Researcher: A methionine near the end of a helix stands out at this site on small ribosomal subunit protein bS20, from Chloroflexota. The target sequence is: MPRIKLANKIARATERRRLRNSTTKSRMKTAIAKVGKLIVAGNMELAEKETVKAISYIDKAVSAGVIHRNKGARLNSQLTRQLNQAMSKEKGG

The starting antibody Fv is: VH: EVQLVESGGGVVQPGRSLRLSCAASGFDFSSKYMHWVRQAPGRGLEWVAVISSDGSSKHYVDSVKGRFTISRDNSKNTLYLQMNSLRAEDTAVYFCASSNFSFRSPFRYWGQGTLVTVSS VL: DIQMTQSPSSLSASVGDRVTITCRASQSIEFHLNWYQQKPGKAPNLLIFAVRILYSGVPSRFSGSGSGTEFTLTISSLQPEDFAAYYCLQSHSTPSTFGQGTRLEIK

Modeller: All structures and outcomes here are computed, with each change judged from a predicted interface and nothing measured. Numbering is sequential along each chain. Residues marked HC or LC belong to the antibody's heavy or light chain; the others are the target's. The methionine is Met87, initially contacted by HC Asn100, HC Arg108, LC Phe49 and LC Tyr55. The starting Fv is our first template.

Researcher: How would you characterise HC Ser102→Lys/LC Leu54→Lys?

Modeller: Predicted binding is impaired. HC Ser102 in CDR-H3 grazes Glu45, and LC Leu54 in CDR-L2 makes a backbone hydrogen bond to Asn84. The double lysine candidate cannot be placed reliably, so its contacts offer no explanation.

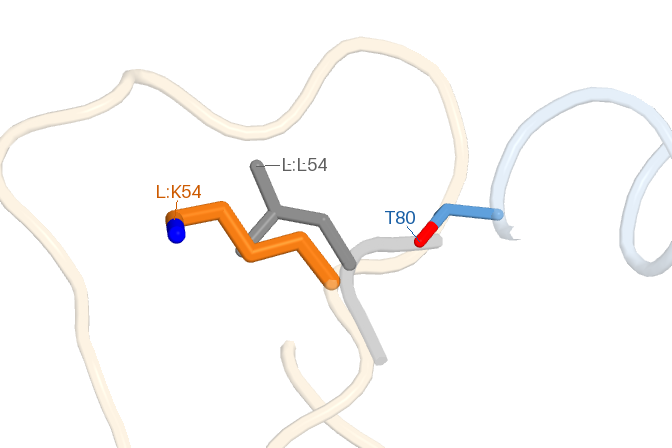
LC Leu54→Lys near Thr80, with the old side chain gray, the new one orange and target residues blue. Here and below, any dashes link polar atoms that lie close in one sampled model; the description keeps to bonds found in a majority of the models.

Researcher: Stronger or weaker with HC Lys32→Ser/HC Asn100→Arg/LC Leu54→Pro?

Modeller: Stronger, in the prediction. HC Ser32 in CDR-H1 gives up a salt bridge to Glu90, while HC Arg100 in CDR-H3 moves its hydrogen bond from the backbone of Met87 to that of Lys89. LC Pro54 keeps the Asn84 backbone bond and adds ring contact with Thr80. Longer reach and extra packing may both help. This becomes the template.

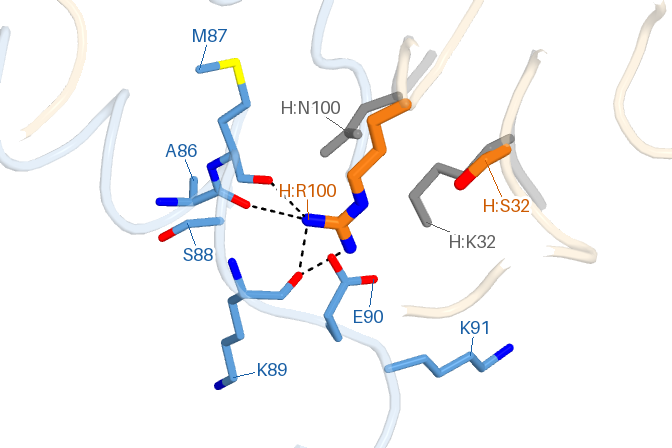
HC Asn100→Arg/HC Lys32→Ser beside the target stretch from Ala86 to Lys91.

Researcher: What happens with LC Phe31→Leu/LC Ile53→Val?

Modeller: Predicted binding goes down. LC Phe31 in CDR-L1 lies across Glu45, Glu48 and Lys49, whereas leucine meets Lys49 and Val52. In CDR-L2, LC Val53 keeps Leu83 but loses Thr51. Both smaller side chains probably cover the helices less well, and the template stays.

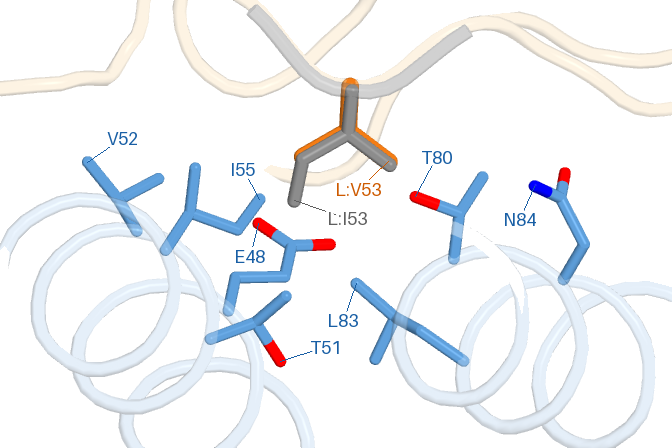
LC Ile53→Val among Glu48, Thr51, Val52 and Leu83.

Researcher: How does HC Arg108→Glu/LC Phe31→Tyr fare?

Modeller: Predicted binding is greatly impaired. HC Arg108 in CDR-H3 rests against Met87, bonds to its backbone and pairs with Glu90; glutamate only brushes Met87 and Lys91. LC Tyr31 slips off both glutamates, meeting Lys49 and Val52. The salt bridge from HC Arg104 to Glu45 also goes. Either change could be responsible.

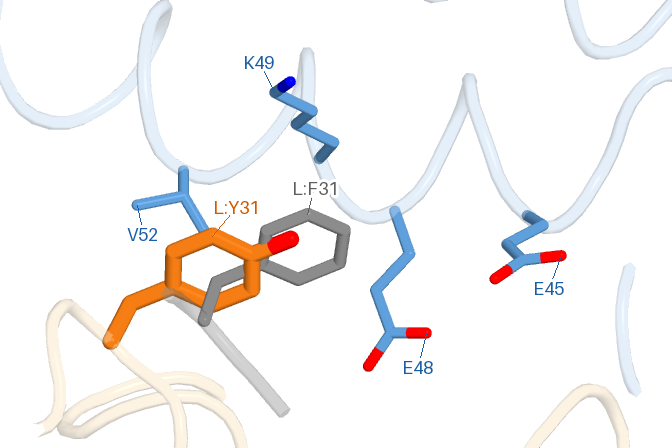
LC Phe31→Tyr near Glu45, Glu48, Lys49 and Val52.

Researcher: Is HC Arg104→Tyr/HC Arg108→Thr stronger or weaker?

Modeller: Weaker, as modelled. These CDR-H3 arginines form salt bridges with Glu45 and Glu90 respectively. HC Tyr104 finds no lasting contact, and HC Thr108 just reaches Met87. Removing both positive charges probably suits this acidic patch poorly.

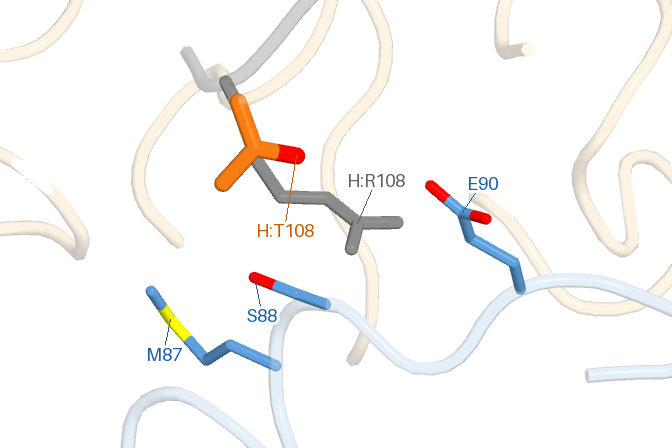
HC Arg108→Thr beside Met87, Ser88 and Glu90.

Researcher: What does HC Phe27→Arg/LC Phe49→Asp do?

Modeller: Predicted binding drops sharply, with no dependable placement on the target. HC Phe27 in CDR-H1 only skims Glu90, but the framework residue LC Phe49 sits against Glu48, Leu83 and Met87. I suspect aspartate is a poor fit beside hydrophobic side chains and another acid, though that change is not isolated.

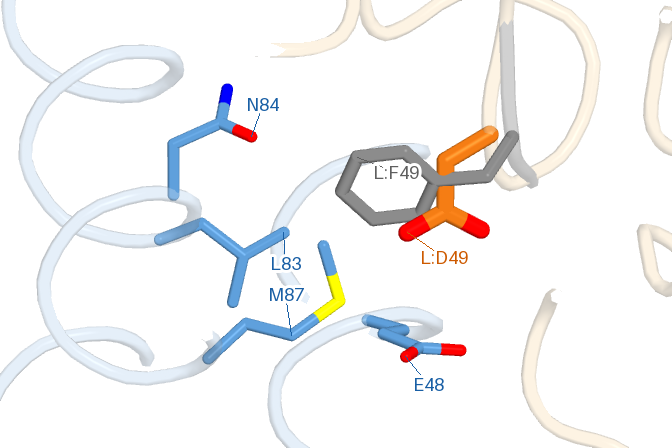
LC Phe49→Asp laid onto the earlier design's pose, near Glu48, Leu83 and Met87.

Researcher: How would you describe HC Phe101→Ile/LC Ala50→Ser?

Modeller: Predicted binding is impaired. HC Phe101 in CDR-H3 touches Met44 and Met87, while isoleucine keeps only Met44. LC Ser50 in CDR-L2 turns a faint contact with Glu48 into a hydrogen bond. However, LC His32 loses its bond to Glu45 and LC Tyr55 leaves Met87, which may outweigh that gain.

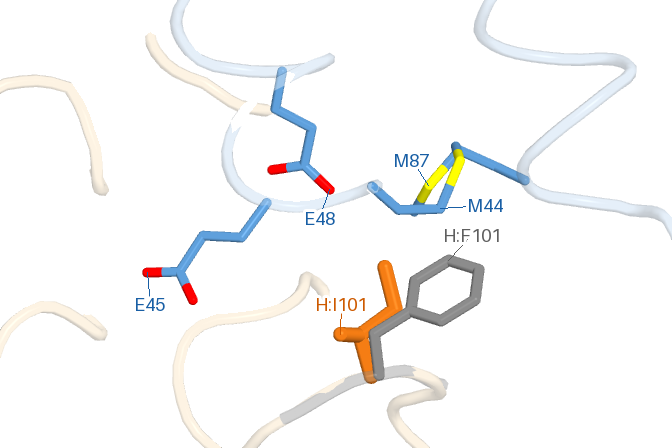
HC Phe101→Ile near Met44, Glu45, Glu48 and Met87.

Researcher: Stronger or weaker for LC Arg52→Thr/LC Ser56→Asn?

Modeller: The prediction is weaker. Both sit in CDR-L2. LC Arg52 lies along Ile55 and forms a salt bridge with Asp59; threonine loses the bridge and hardly reaches Ile55. LC Asn56 preserves the Asn84 contacts and adds a hydrogen bond to Ser88, apparently too little to compensate.

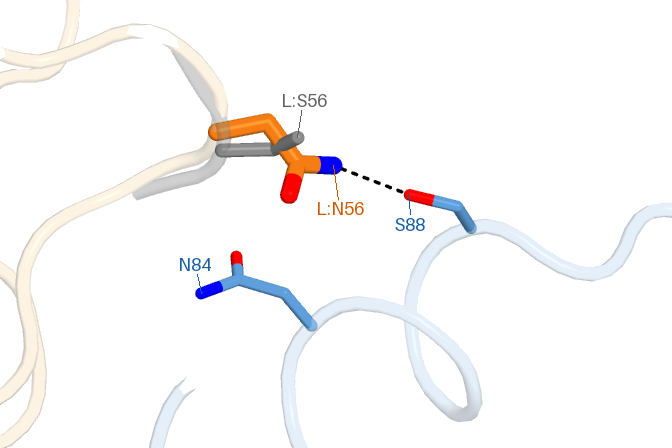
LC Ser56→Asn beside Asn84 and Ser88.

Researcher: What happens with HC Ser105→Arg/HC Arg108→Glu/LC Glu30→Asp/LC Arg52→Lys?

Modeller: Predicted binding goes up. Two positions without stable contacts gain salt bridges: HC Arg105 in CDR-H3 with Glu48 and Glu90, and LC Asp30 in CDR-L1 with Lys49. LC Lys52 gives up Asp59 but lies against Val52 and Ile55 and hydrogen bonds to the target's Ser56. HC Phe101 shifts from Met44 to the target's tail.

HC Glu108 again has little contact with Met87, so a change seen in a much weaker candidate can also appear in a stronger one. Perhaps HC Arg105 makes up for it by taking over Glu90. All four changes enter the template.

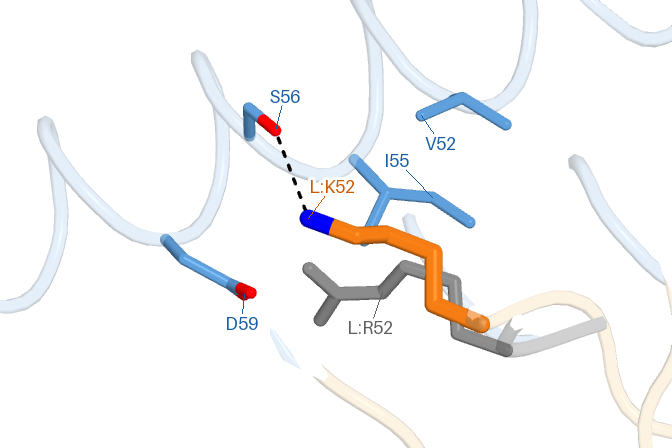
LC Arg52→Lys near the target's Val52, Ile55, Ser56 and Asp59.

Researcher: How would you characterise HC Asp28→Thr/LC Val51→Ile?

Modeller: Predicted binding is improved. In CDR-H1, HC Thr28 settles against Gly92, which aspartate only grazes. In CDR-L2, LC Ile51 just reaches Val52, where valine has no stable contact. These small packing gains explain the result only partly. Both changes carry forward.

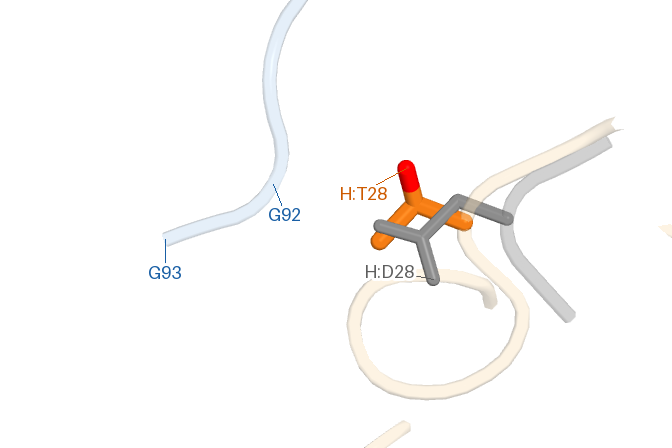
HC Asp28→Thr beside Gly92 and Gly93.

Researcher: Which way does HC Arg100→Met/LC Tyr55→Ser go, stronger or weaker?

Modeller: Much weaker, by prediction. HC Arg100 now touches Met87 and bonds to its backbone, and LC Tyr55 in CDR-L2 also presses against it. Methionine cannot donate that side-chain hydrogen bond, and serine lacks the ring; they merely brush Glu90 and Asn84 respectively. Uncovering Met87 from both chains is a plausible cause.

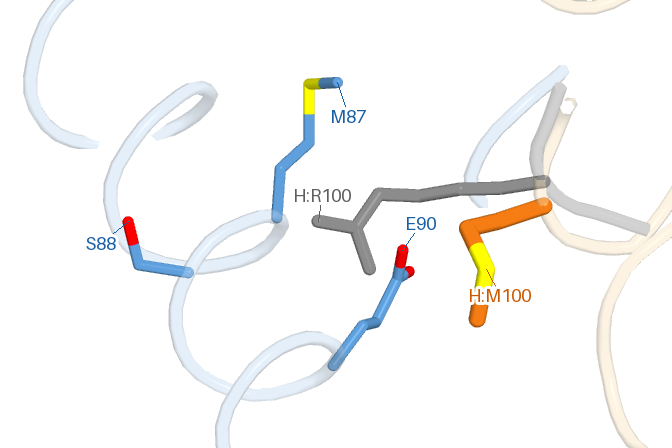
HC Arg100→Met near Met87, Ser88 and Glu90.

Researcher: What does HC Ser31→Asn/LC Ile53→Arg do to binding?

Modeller: Predicted binding falls steeply, and the complex has no trustworthy arrangement. HC Ser31 in CDR-H1 touches Gly92, while LC Ile53 nestles among Glu48, Thr51, Val52, Thr80 and Leu83. A long, charged arginine may not fit that largely nonpolar hollow, but the asparagine could contribute too.

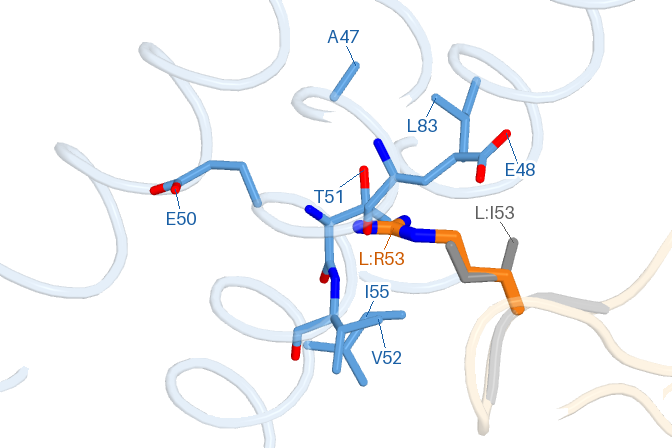
LC Ile53→Arg laid onto the earlier design's pose, among Glu48, Thr51, Val52, Ile55 and Leu83.

Researcher: How does HC Lys58→Thr/HC Phe101→Gly fare?

Modeller: Predicted binding is improved. HC position 58, in CDR-H2, has no lasting target contact either way. HC Gly101 gives up the ring's contacts with Glu90, Lys91 and Gly92, yet HC Arg100 gains packing and a hydrogen bond to the backbone at Glu90, and HC Ser31 moves from Gly92 to Lys91. Glycine may let the loop and tail settle together, though its effect is not isolated. This is the new template.

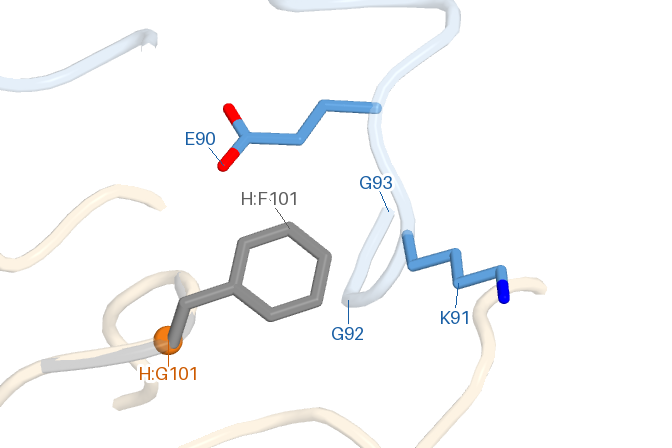
HC Phe101→Gly beside Glu90, Lys91, Gly92 and Gly93.

Researcher: Stronger or weaker with HC Thr28→Pro/HC Arg100→Trp/LC Phe49→Trp?

Modeller: Far weaker, as computed. HC Trp100 contacts Glu90 and Lys91 but loses arginine's hydrogen bonds to the backbone of Met87 and Glu90. HC Pro28 remains peripheral, and LC Trp49 keeps phenylalanine's partners. CDR-H1 also loses contacts along the tail, so I infer that the tail is held less well.

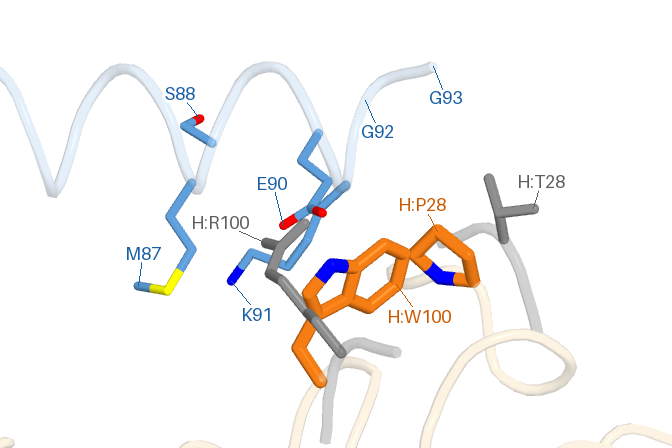
HC Arg100→Trp/HC Thr28→Pro near Met87 and the tail from Glu90 to Gly93.

Researcher: What happens with HC Ser32→Asp/HC Tyr109→Ser/LC Asp30→Asn/LC Phe31→Leu?

Modeller: Predicted binding goes down a long way. HC Asp32 loses serine's hydrogen bond to the Gly92 backbone, and HC Ser109 in CDR-H3 loses a light touch on the terminal glycines. Neutral LC Asn30 forfeits the Lys49 salt bridge, while LC Leu31 again leaves Glu45 and Glu48. The cost may be spread across both chains.

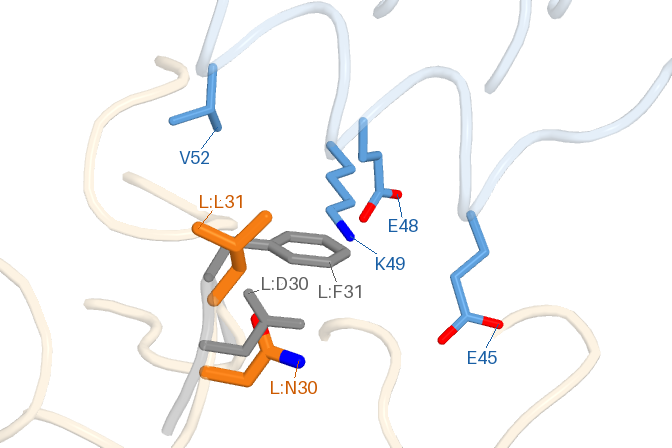
LC Phe31→Leu/LC Asp30→Asn near Glu45, Glu48, Lys49 and Val52.

Researcher: How would you describe HC Tyr109→Asn/LC Lys52→Gly?

Modeller: Predicted binding is impaired. HC position 109 stays marginal. LC Gly52 loses lysine's contact with Val52 and its bond to the target's Ser56, and scarcely meets Ile55. As with threonine earlier, a short residue seems unable to span this helix surface.

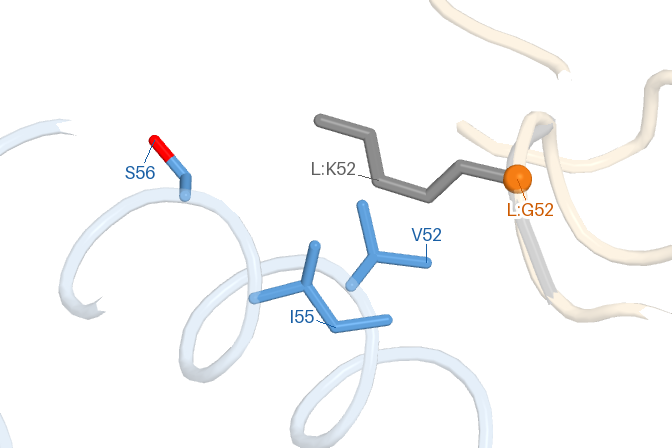
LC Lys52→Gly near the target's Val52, Ile55 and Ser56.

Researcher: Is LC Phe31→Trp/LC Ser56→Ala stronger or weaker?

Modeller: Neither; predicted binding is about equal. LC Ala56 keeps both Asn84 contacts, which makes sense because the hydrogen bond uses backbone. LC Trp31 retains only Lys49, and the LC Asp30 salt bridge disappears. The contacts do not explain why those losses are tolerated. The template stays.

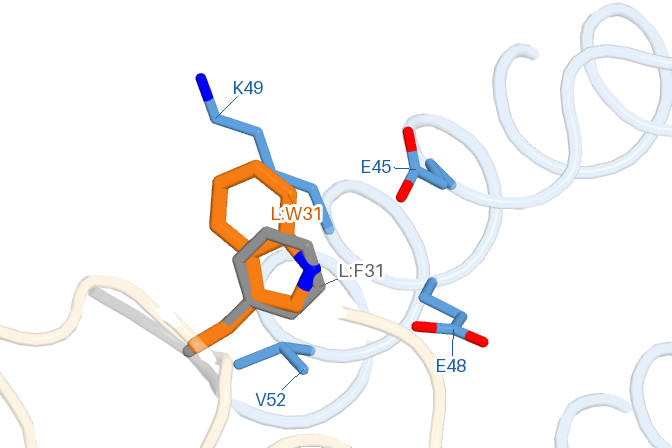
LC Phe31→Trp near Glu45, Glu48, Lys49 and Val52.

Researcher: What does HC Arg105→Lys/LC Ser56→Phe do?

Modeller: Predicted binding drops sharply. HC Lys105 keeps the salt bridges to Glu48 and Glu90 but loses contact with Glu45. LC Phe56 keeps Asn84 and adds Gln85. Elsewhere, HC Phe27, HC Ser32 and HC Arg100 lose contacts with the terminal glycines. Arginine's broad tip may matter beyond its charge, or the bulky ring may shift the fit.

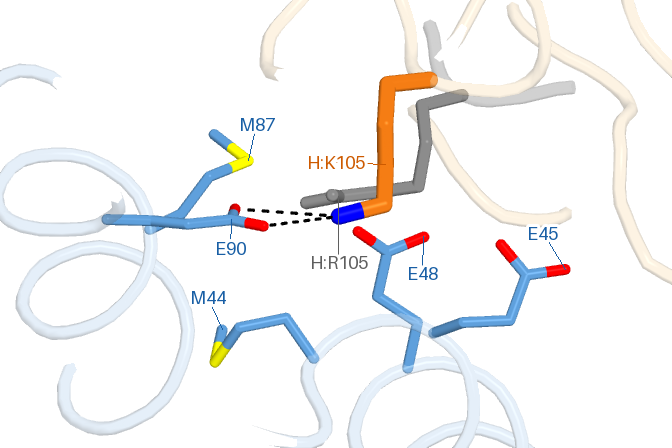
HC Arg105→Lys among Glu45, Glu48, Met87 and Glu90.

Researcher: Which design comes out best overall?

Modeller: The template formed by adding HC Lys58→Thr/HC Phe101→Gly. It has a confidently modelled interface and far better predicted binding than the start. Its sequence is: VH: EVQLVESGGGVVQPGRSLRLSCAASGFTFSSSYMHWVRQAPGRGLEWVAVISSDGSSTHYVDSVKGRFTISRDNSKNTLYLQMNSLRAEDTAVYFCASSRGSFRRPFEYWGQGTLVTVSS VL: DIQMTQSPSSLSASVGDRVTITCRASQSIDFHLNWYQQKPGKAPNLLIFAIKIPYSGVPSRFSGSGSGTEFTLTISSLQPEDFAAYYCLQSHSTPSTFGQGTRLEIK

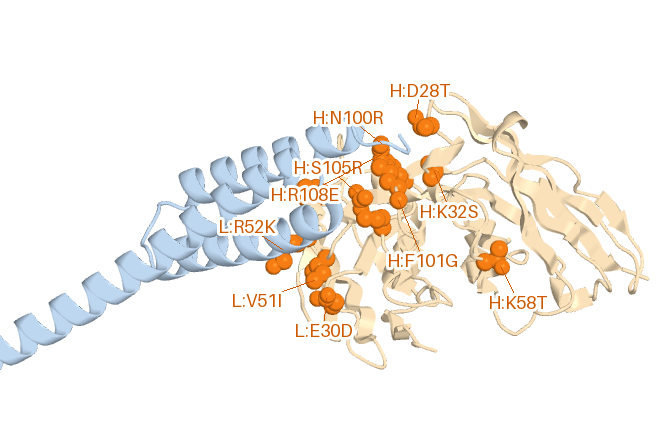
The whole final complex, with the target pale blue, the binder pale orange and side chains that differ from the start as orange spheres.

Researcher: What does this target want from a binder?

Modeller: The predictions favor a nonpolar centre: aromatic LC Phe49 and LC Tyr55 against Met87, LC Ile53 against Thr51 and Leu83, and LC Pro54 by Thr80. Around it, they favor complementary charges, with HC Arg105 between Glu48 and Glu90 and LC Asp30 facing Lys49. LC Phe31 covers the neighbouring helix surface, and a long side chain such as LC Lys52 spans Val52, Ile55 and the target's Ser56.

Asn84 takes backbone hydrogen bonds from CDR-L2, where serine or alanine appears to serve at LC position 56. The tail favors HC Arg100 bonding to its backbone, with small neighbours such as HC Ser32 and HC Gly101.

The predictions argue against charges at LC positions 49 and 53, short residues at LC position 52, uncovering Met87, and stripping positive charge from CDR-H3 without replacement. Since every candidate combines changes, these preferences remain inferences.